Side-chain replacements in a minibinder against a DinB-like protein

The target is a DinB-like domain-containing protein from Planococcus.

Target sequence: MRNEENARIRHTILKKVESYDDQALNEKPSENEWSAMQILDHLHKMEEAITAGVAKTAEKNQRKKAMKKPIQVSVSRKLKVDAPNHTVPEDRFFTLEEMKEKLNDSRNRLYEVYTHADEETLENNSMPHPVFGDVPLVQWFPFIGYHEKRHLAQLEETLSKIDEKKK

Starting binder sequence: MSSKEEAVEELKRLARELGDLEELFAEFLEAILESLNDDAAFRRALAEIIERSPPDEDFSREEQIEDLERLRRNFKKALGR

This is the structural model for those sequences.
């Protein structure tokens, strides 16, 4: 069920951007705001970071079990959380074709990790989130969906601002 | 309604509407959100909820309380104090 929901959210994000050209997608609404392409790059980098962390934590298997956390509230942008430094998007131009390849690659690596991981290991290990504390590895997969849903709202605002500039 | 009150109400709605939360965990989150500035009220609400709960196989009551207190502190920060 959560696998289908993550895929649905990702499809919605890509659908939103497909009608824009690369120039528009790389345009920042203001100097202090990410472009649509930078938002996508952040999703990619976050997925890479989570995938690497889950893989490493599962391999070590130190048995740091943690209580489940209310990760679904991370959809709300009123909960202020800074992007980890290693997930801050690059300040460069990407084509949508390039970015789709990056997103597909990071999603495939995420699937590989969760497919090969032992379920018992995923249930009995955790890694930290700055707001939720220790989060069981089983929750990091749906967390990616909630994180992308949070950024879908941001993406819609960014595209709206770009649309208004062209009026 | 103040912007802080609006944020708290949004988080409560998300917890209930997006719901993979167990009923008990929704109560914990509500206790956190209603007592952000009153430690004694939070600890009383938390203790009452835990006392009604089935025993947890993996976590003592002390571990549960410590984890939820940490979560509360982090929500206070993330909601802008």
């Amino acid at each position: 069920m959560r696998n289908e929901e993550n895929a649905r959210i990702r499809h919605t994000i890509l659908k939103k951007v497909e009608s824009y050209d690369d120039q528009a997608l790389n345009e920042k609404p203001s100097e202090n705001e990410w472009s649509a392409m930078q938002i996508l790059d952040h999703l990619h980098k976050m997925e890479e970071a989570i995938t690497a962390g889950v893989a490493k934590t599962a391999e070590k298997n130190q048995r740091k079990k943690a209580m489940k956390k209310p990760i679904q509230v991370s959809v709300s942008r009123k909960l202020k959380v800074d992007a980890p430094n290693h997930t801050v998007p690059e300040d460069r131009f990407f084509t949508l074709e390039e970015m789709k390849e990056k997103l597909n690659d990071s999603r495939n690596r995420l699937y590989e990790v969760y497919t090969h991981a032992d379920e018992e290991t995923l249930e009995n290990n955790s890694m930290p989130h700055p707001v939720f504390g220790d989060v069981p590895l089983v929750q990091w997969f749906p967390f990616i969906g909630y994180h992308e849903k949070r950024h879908l709202a941001q993406l819609e605002e960014t595209l709206s601002k770009i649309d208004e500039k062209k009026k | 309604m103040s912007s802080k009150e609006e944020a708290v109400e949004e988080l409560k709605r998300l917890a209930r509407e997006l719901g993979d939360l167990e009923e008990l965990f929704a109560e914990f989150l509500e206790a956190i959100l209603e007592s952000l500035n009153d430690d004694a009220a939070f600890r009383r609400a938390l203790a009452e909820i835990i006392e009604r709960s089935p025993p947890d196989e993996d976590f003592s009551r002390e571990e549960q309380i410590e984890d939820l207190e940490r979560l509360r502190r982090n929500f206070k920060k993330a909601l802008g104090r």

All structures and binding outcomes are computed rather than measured, and may be mistaken.

1. The first variant carries A7D/E10Q/L14N/F59M. In the starting binder, which serves as the reference, A7, E10 and L14 of helix 1 cover target S76 and K78, while loop residue F59 lies across target K65, A66 and M67. The variant is expected to fall far short of the reference in binding. D7 gains a salt bridge to target K78, but Q10 and N14 hardly reach the target, and M59 loses target K65. The new ion pair probably cannot repay the polar contacts and packing given up, though no single replacement can be blamed.

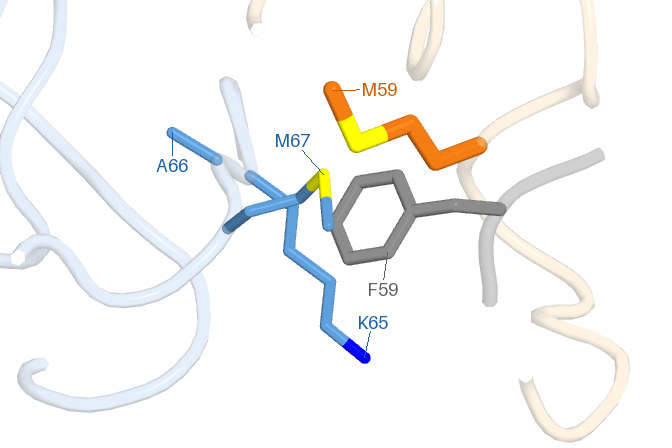
F59M is shown with target K65, A66 and M67, with the old side chain gray, the new one orange and target residues blue. Throughout, dashed lines are the polar contacts of just the one model drawn; the description keeps to bonds found in a majority of the models.

2. Q64I replaces a helix 4 glutamine that rests against target M67. The variant's predicted engagement with the target remains steady, and Q64 is kept. I64 meets the same methionine, suggesting that the aliphatic part of glutamine already supplies the packing this site needs.

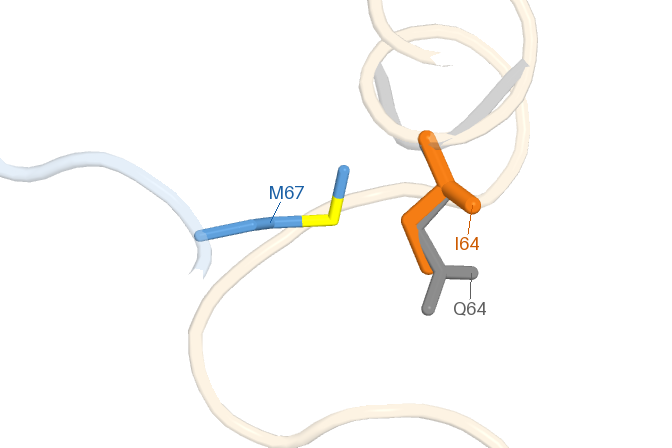
Q64I is shown beside target M67.

3. A78E alters a helix 4 alanine that touches target L79 and shares a main-chain hydrogen bond with target K80. Computed binding comes out about equal to that of the reference, which is retained. E78 leans on target V131 instead, while binder R81 bonds to the backbone of target K80. The contacts gained plausibly offset those lost.

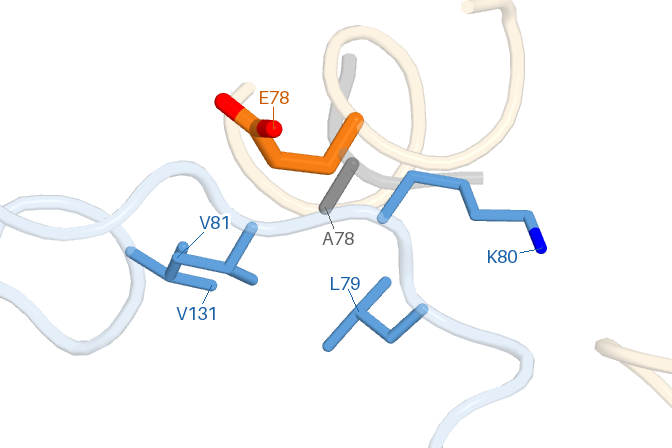
A78E is shown with target L79, K80, V81 and V131.

4. F59V/L71V changes binder F59, which spans target K65 to M67, and L71 of helix 4, which contacts target P70 and F132. In comparison to the reference, this binder shows a large loss of predicted affinity and is set aside. V59 reaches only target K65, and V71 keeps target F132 but trades P70 for K69. Short, branched valines probably cover these surfaces less fully, although the two effects cannot be separated.

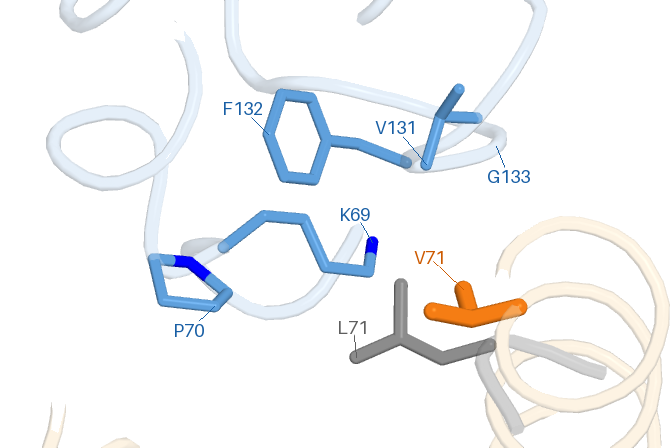
L71V is shown among target K69, P70, V131, F132 and G133.

5. E10D/F59D places aspartate at two positions. Binder E10 forms a hydrogen bond with target S76 and a salt bridge with target K78, and F59 covers target K65 to M67. Given these replacements, the variant is expected to bind far more weakly than the reference, which stands. No reliable bound arrangement emerges, so the new contacts are unknown. On chemical grounds, D10 may be too short for its partners, and D59 puts a charge where a nonpolar ring sat.

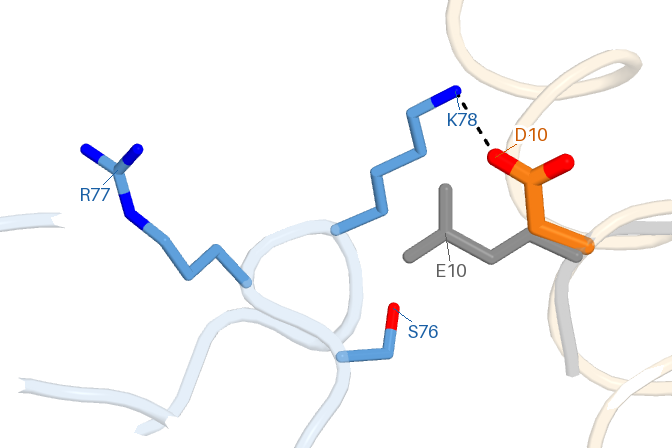
E10D is shown with target S76, R77 and K78.

6. L18D replaces a leucine in the loop after helix 1 that lies against target Q72. The variant's predicted engagement with the target intensifies, and it becomes the reference. D18 forms a hydrogen bond with target Y146. A carboxylate is a good acceptor for a tyrosine hydroxyl, and it probably suits this polar patch better than a hydrocarbon side chain does.

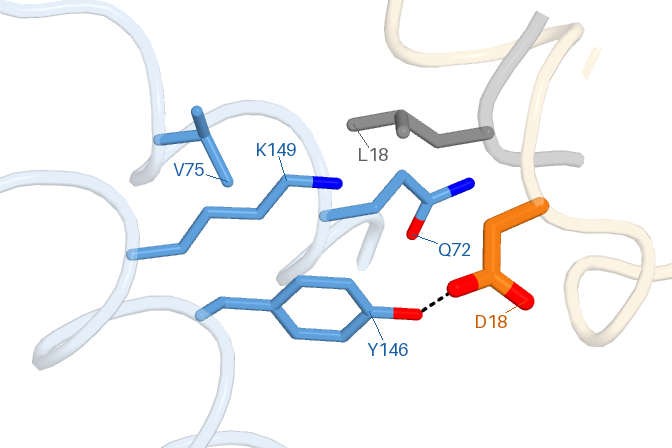
L18D is shown with target Q72, V75, Y146 and K149.

7. L11I changes a helix 1 leucine that only grazes target V73, S76 and L79. With this replacement, modelled binding comes out level with the reference, so it is not adopted. I11 settles against target V73, but this small nonpolar contact is apparently too little to matter alone.

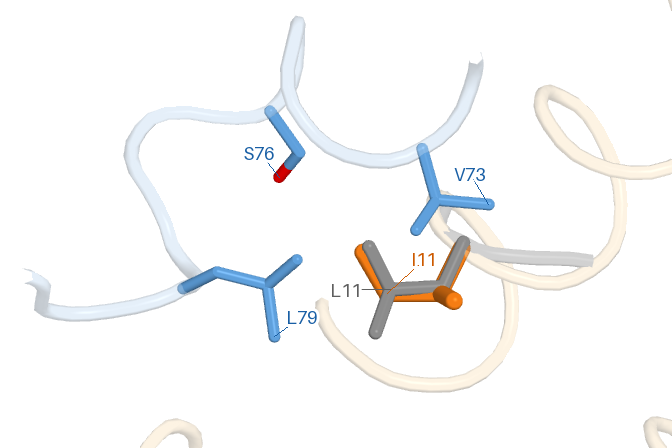
L11I is shown with target V73, S76 and L79.

8. K77R replaces a helix 4 lysine that has no persistent contact with the target. Relative to the reference, the binder shows no appreciable change in predicted affinity, and the reference stays. R77 keeps the positive charge and merely brushes target P130, which presumably adds little.

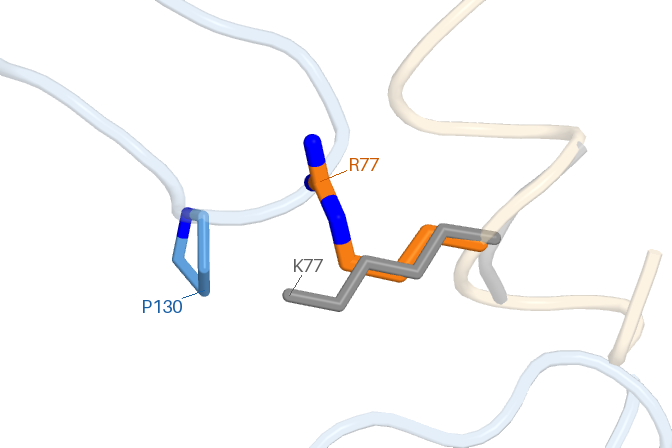
K77R is shown near target P130.

9. The next variant carries L11F/I50V/D67E/L71I. Binder L11 skims target V73, S76 and L79, and I50 of helix 3 has no regular target partner. Binder D67 touches target M67 and pairs with target K69, while L71 meets target P70 and F132. The variant is expected to fall well below the reference in binding and is dropped. F11 contacts target S76, K78 and L79, V50 remains unengaged, and E67 keeps the salt bridge. However, I71 rests only on target K69, and binder A15 loses a backbone hydrogen bond to target Q72. Lost packing on target F132 or crowding by F11 could be responsible, but neither is isolated.

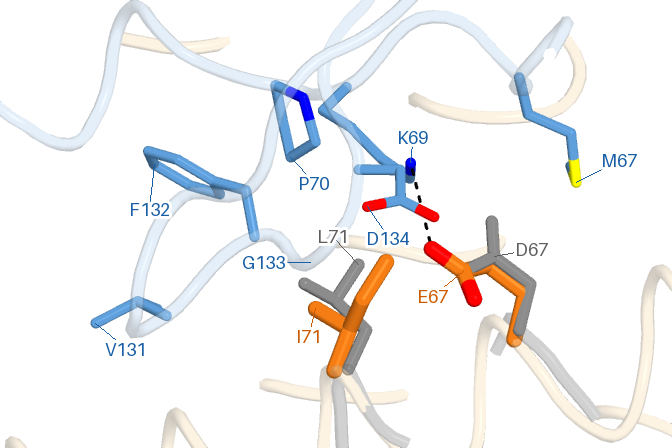
D67E/L71I is shown with target residues including M67, K69, P70 and F132.

10. In S3E/L11I/N37D/K77R, only binder L11 starts with even a light hold on the target, at V73, S76 and L79; binder S3, N37 and K77 make no lasting contact. Predicted engagement strengthens, and all four replacements enter the reference. I11 now fits against target V73 and L79, and R77 donates a hydrogen bond to the backbone of target P130, although binder L71 lets go of target P70. Since L11I and K77R are each neutral alone, the gain may reflect their combination or an indirect effect of E3 and D37, which add negative charge without engaging the target.

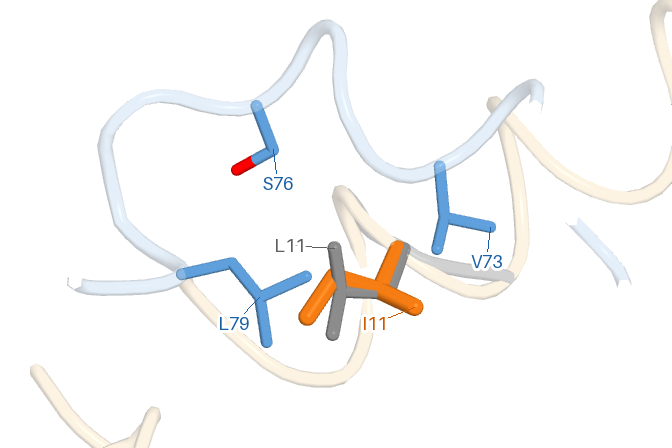
L11I is shown alongside target V73, S76 and L79.

11. L79Q alters a helix 4 leucine that contacts the target's own L79. Computed binding comes out weaker than for the reference, and the leucine stays. Q79 turns to target K80, touching it and bonding to its backbone. Meanwhile, binder E10 loses its salt bridge to target K78, and L14 parts from target V73 and S76. The added hydrogen bond seems a poor exchange for the leucine pair and these helix 1 contacts.

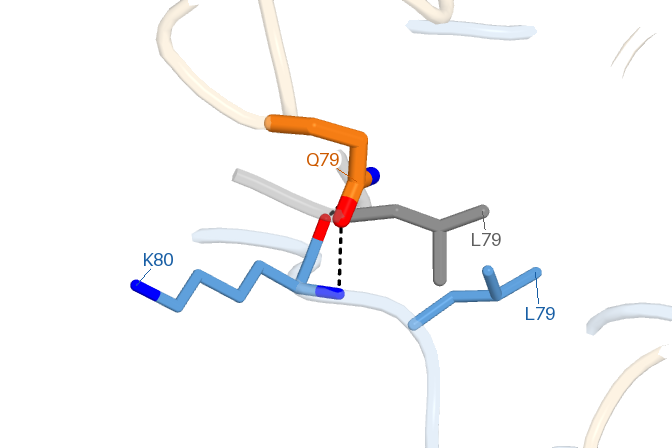
L79Q is shown with target L79 and K80, with the old binder superimposed on the new pose.

12. E22D/F25Q changes loop residue E22, which has no stable target contact, and F25 of helix 2, which sits on target P70. Compared with the reference, the binder shows a gain in predicted affinity, and both replacements are carried forward. Q25 forms a hydrogen bond with the backbone of target K68, while D22 stays unengaged. An amide may suit this accessible main chain better than a ring does, but a contribution from D22 cannot be excluded.

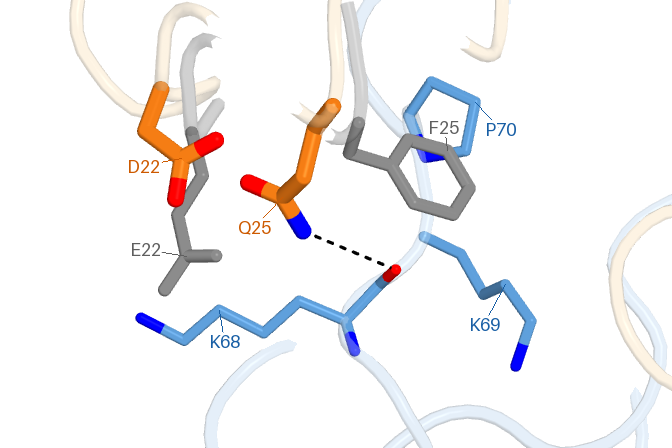
E22D/F25Q is shown with target K68, K69 and P70.

13. N74V replaces a helix 4 asparagine that both touches target V131 and bonds to its backbone. Given N74V, the variant is expected to fall short of the reference in binding and is not kept. V74 still meets target V131, but its side chain cannot form a hydrogen bond, and binder F75 loses contact with that valine. A new bond from binder R70 to the backbone of target F132 apparently does not compensate.

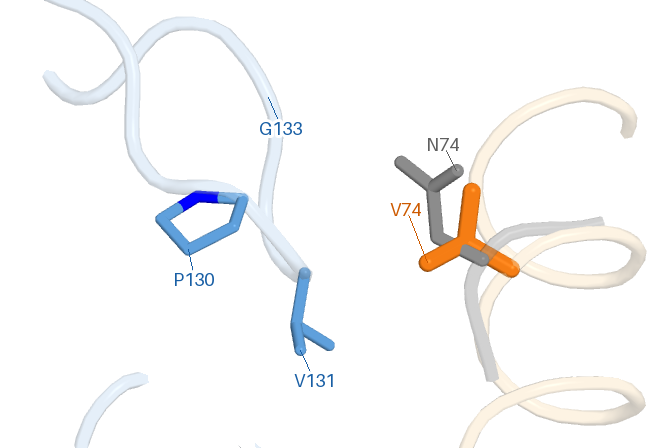
N74V is shown with target P130, V131 and G133.

14. L71A/F75R changes two residues a turn apart on helix 4. L71 contacts target F132, and F75 nestles among target V73, L79, V131 and F132. The variant's predicted engagement fades sharply, leaving the reference in place. A71 scarcely reaches the target, and R75 retains only target V131. The binder shifts, losing the target contacts of A7 and L14 and the bond from D18 to target Y146. Removing bulk and adding charge together probably dismantle a hydrophobic cluster that positions the binder.

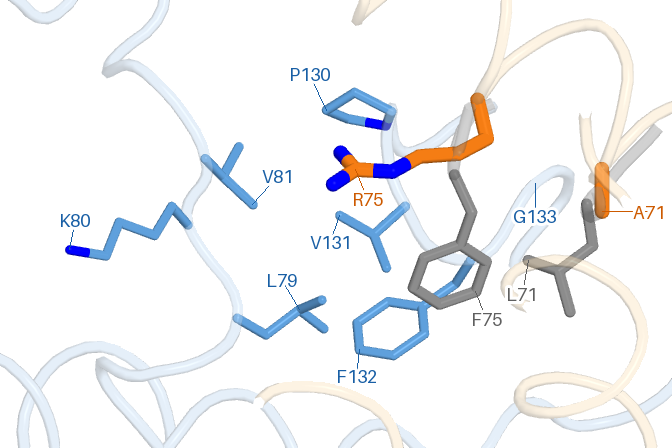
L71A/F75R is shown with target residues including L79, V131 and F132, with the old binder superimposed on the new pose.

15. F59M, now made alone, replaces the ring spanning target K65, A66 and M67. Modelled binding comes out weaker than for the reference, so F59 remains. M59 keeps target A66 and M67 but misses K65, and binder Q25 loses its bond to target K68. A flexible methionine probably cannot cover this stretch as a broad, flat ring does.

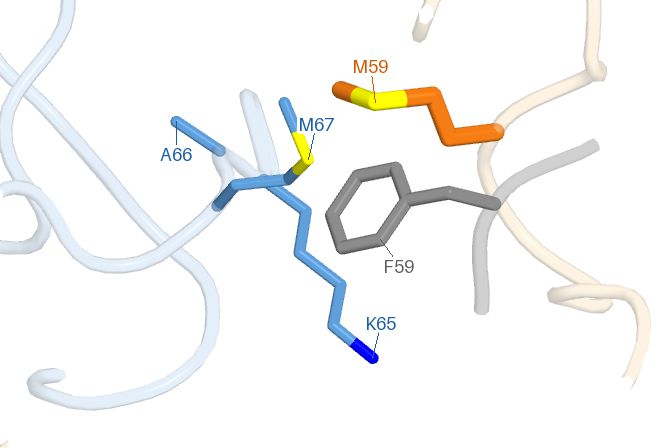
F59M is shown beside target K65, A66 and M67.

16. This variant carries D18T/E34D/D58E/F59L. Binder D18 touches target Q72 and bonds to target Y146, while E34 of helix 2 has no consistent target partner. Binder D58 forms a salt bridge with target K65, and F59 spans target K65 to M67. Against the reference, the binder shows a loss of predicted affinity and is not adopted. T18 bonds to target Q72 instead of Y146, D34 remains unengaged, E58 only skirts target K65 and N124, and L59 holds only target M67. A looser grip by both loops is a plausible cause, with each replacement's share unresolved.

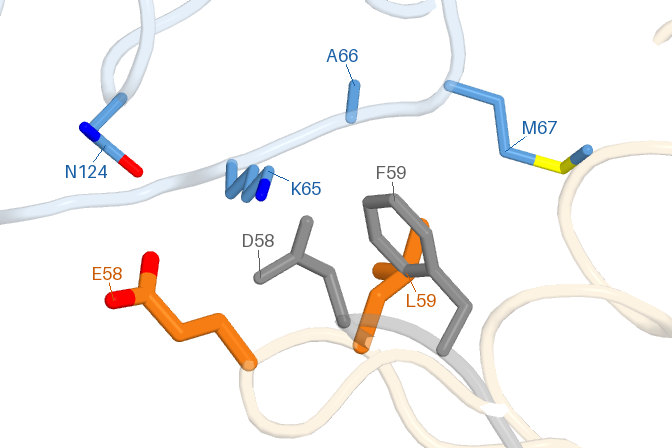
D58E/F59L is shown with target K65, A66, M67 and N124.

The best design overall is variant 12, which carries S3E/L11I/L18D/E22D/F25Q/N37D/K77R and is predicted to bind far better than the starting binder.

Final binder sequence: MSEKEEAVEEIKRLAREDGDLDELQAEFLEAILESLDDDAAFRRALAEIIERSPPDEDFSREEQIEDLERLRRNFKRALGR

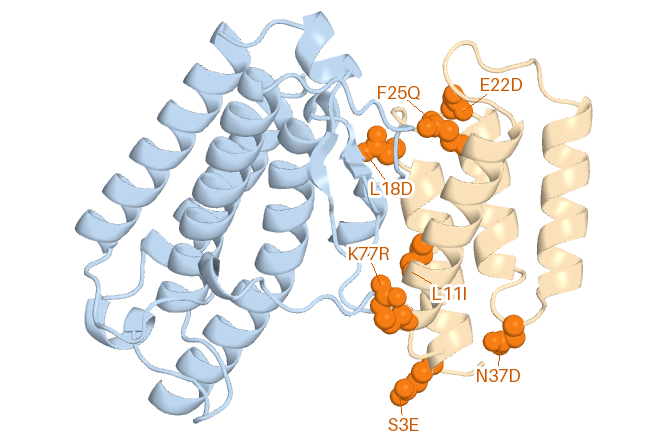
The whole final complex is shown with the target pale blue, the binder pale orange and the side chains that differ from the start as orange spheres.

Against this target, the predictions favor a hydrophobic center bordered by polar contacts. Binder L71, F75 and L79, joined by I11 and L14, cover the patch formed by target V73, L79, V131 and F132. A second anchor, binder F59, lays an aromatic ring along target K65 to M67, and every variant that replaces it fares worse. Single replacements support F59, N74 and L79 of the binder directly, whereas the case for E10, L14, D58, L71 and F75 rests on combined changes.

At the border, the predictions favor aspartate at binder position 18 for target Y146 and asparagine at 74 for the backbone of target V131. Binder Q25 and R77 add bonds to the backbone of target K68 and P130, though each accompanies a gain only alongside other replacements. Acidic binder residues E10, D20, D58 and D67 complement target K78, R2, K65 and K69, respectively, while Q64I and A78E are tolerated without benefit. The predictions argue against shrinking the hydrophobic anchors or making them polar, removing the amide at binder position 74, and assuming that a side chain of similar chemistry but different length or branching will keep the same contacts.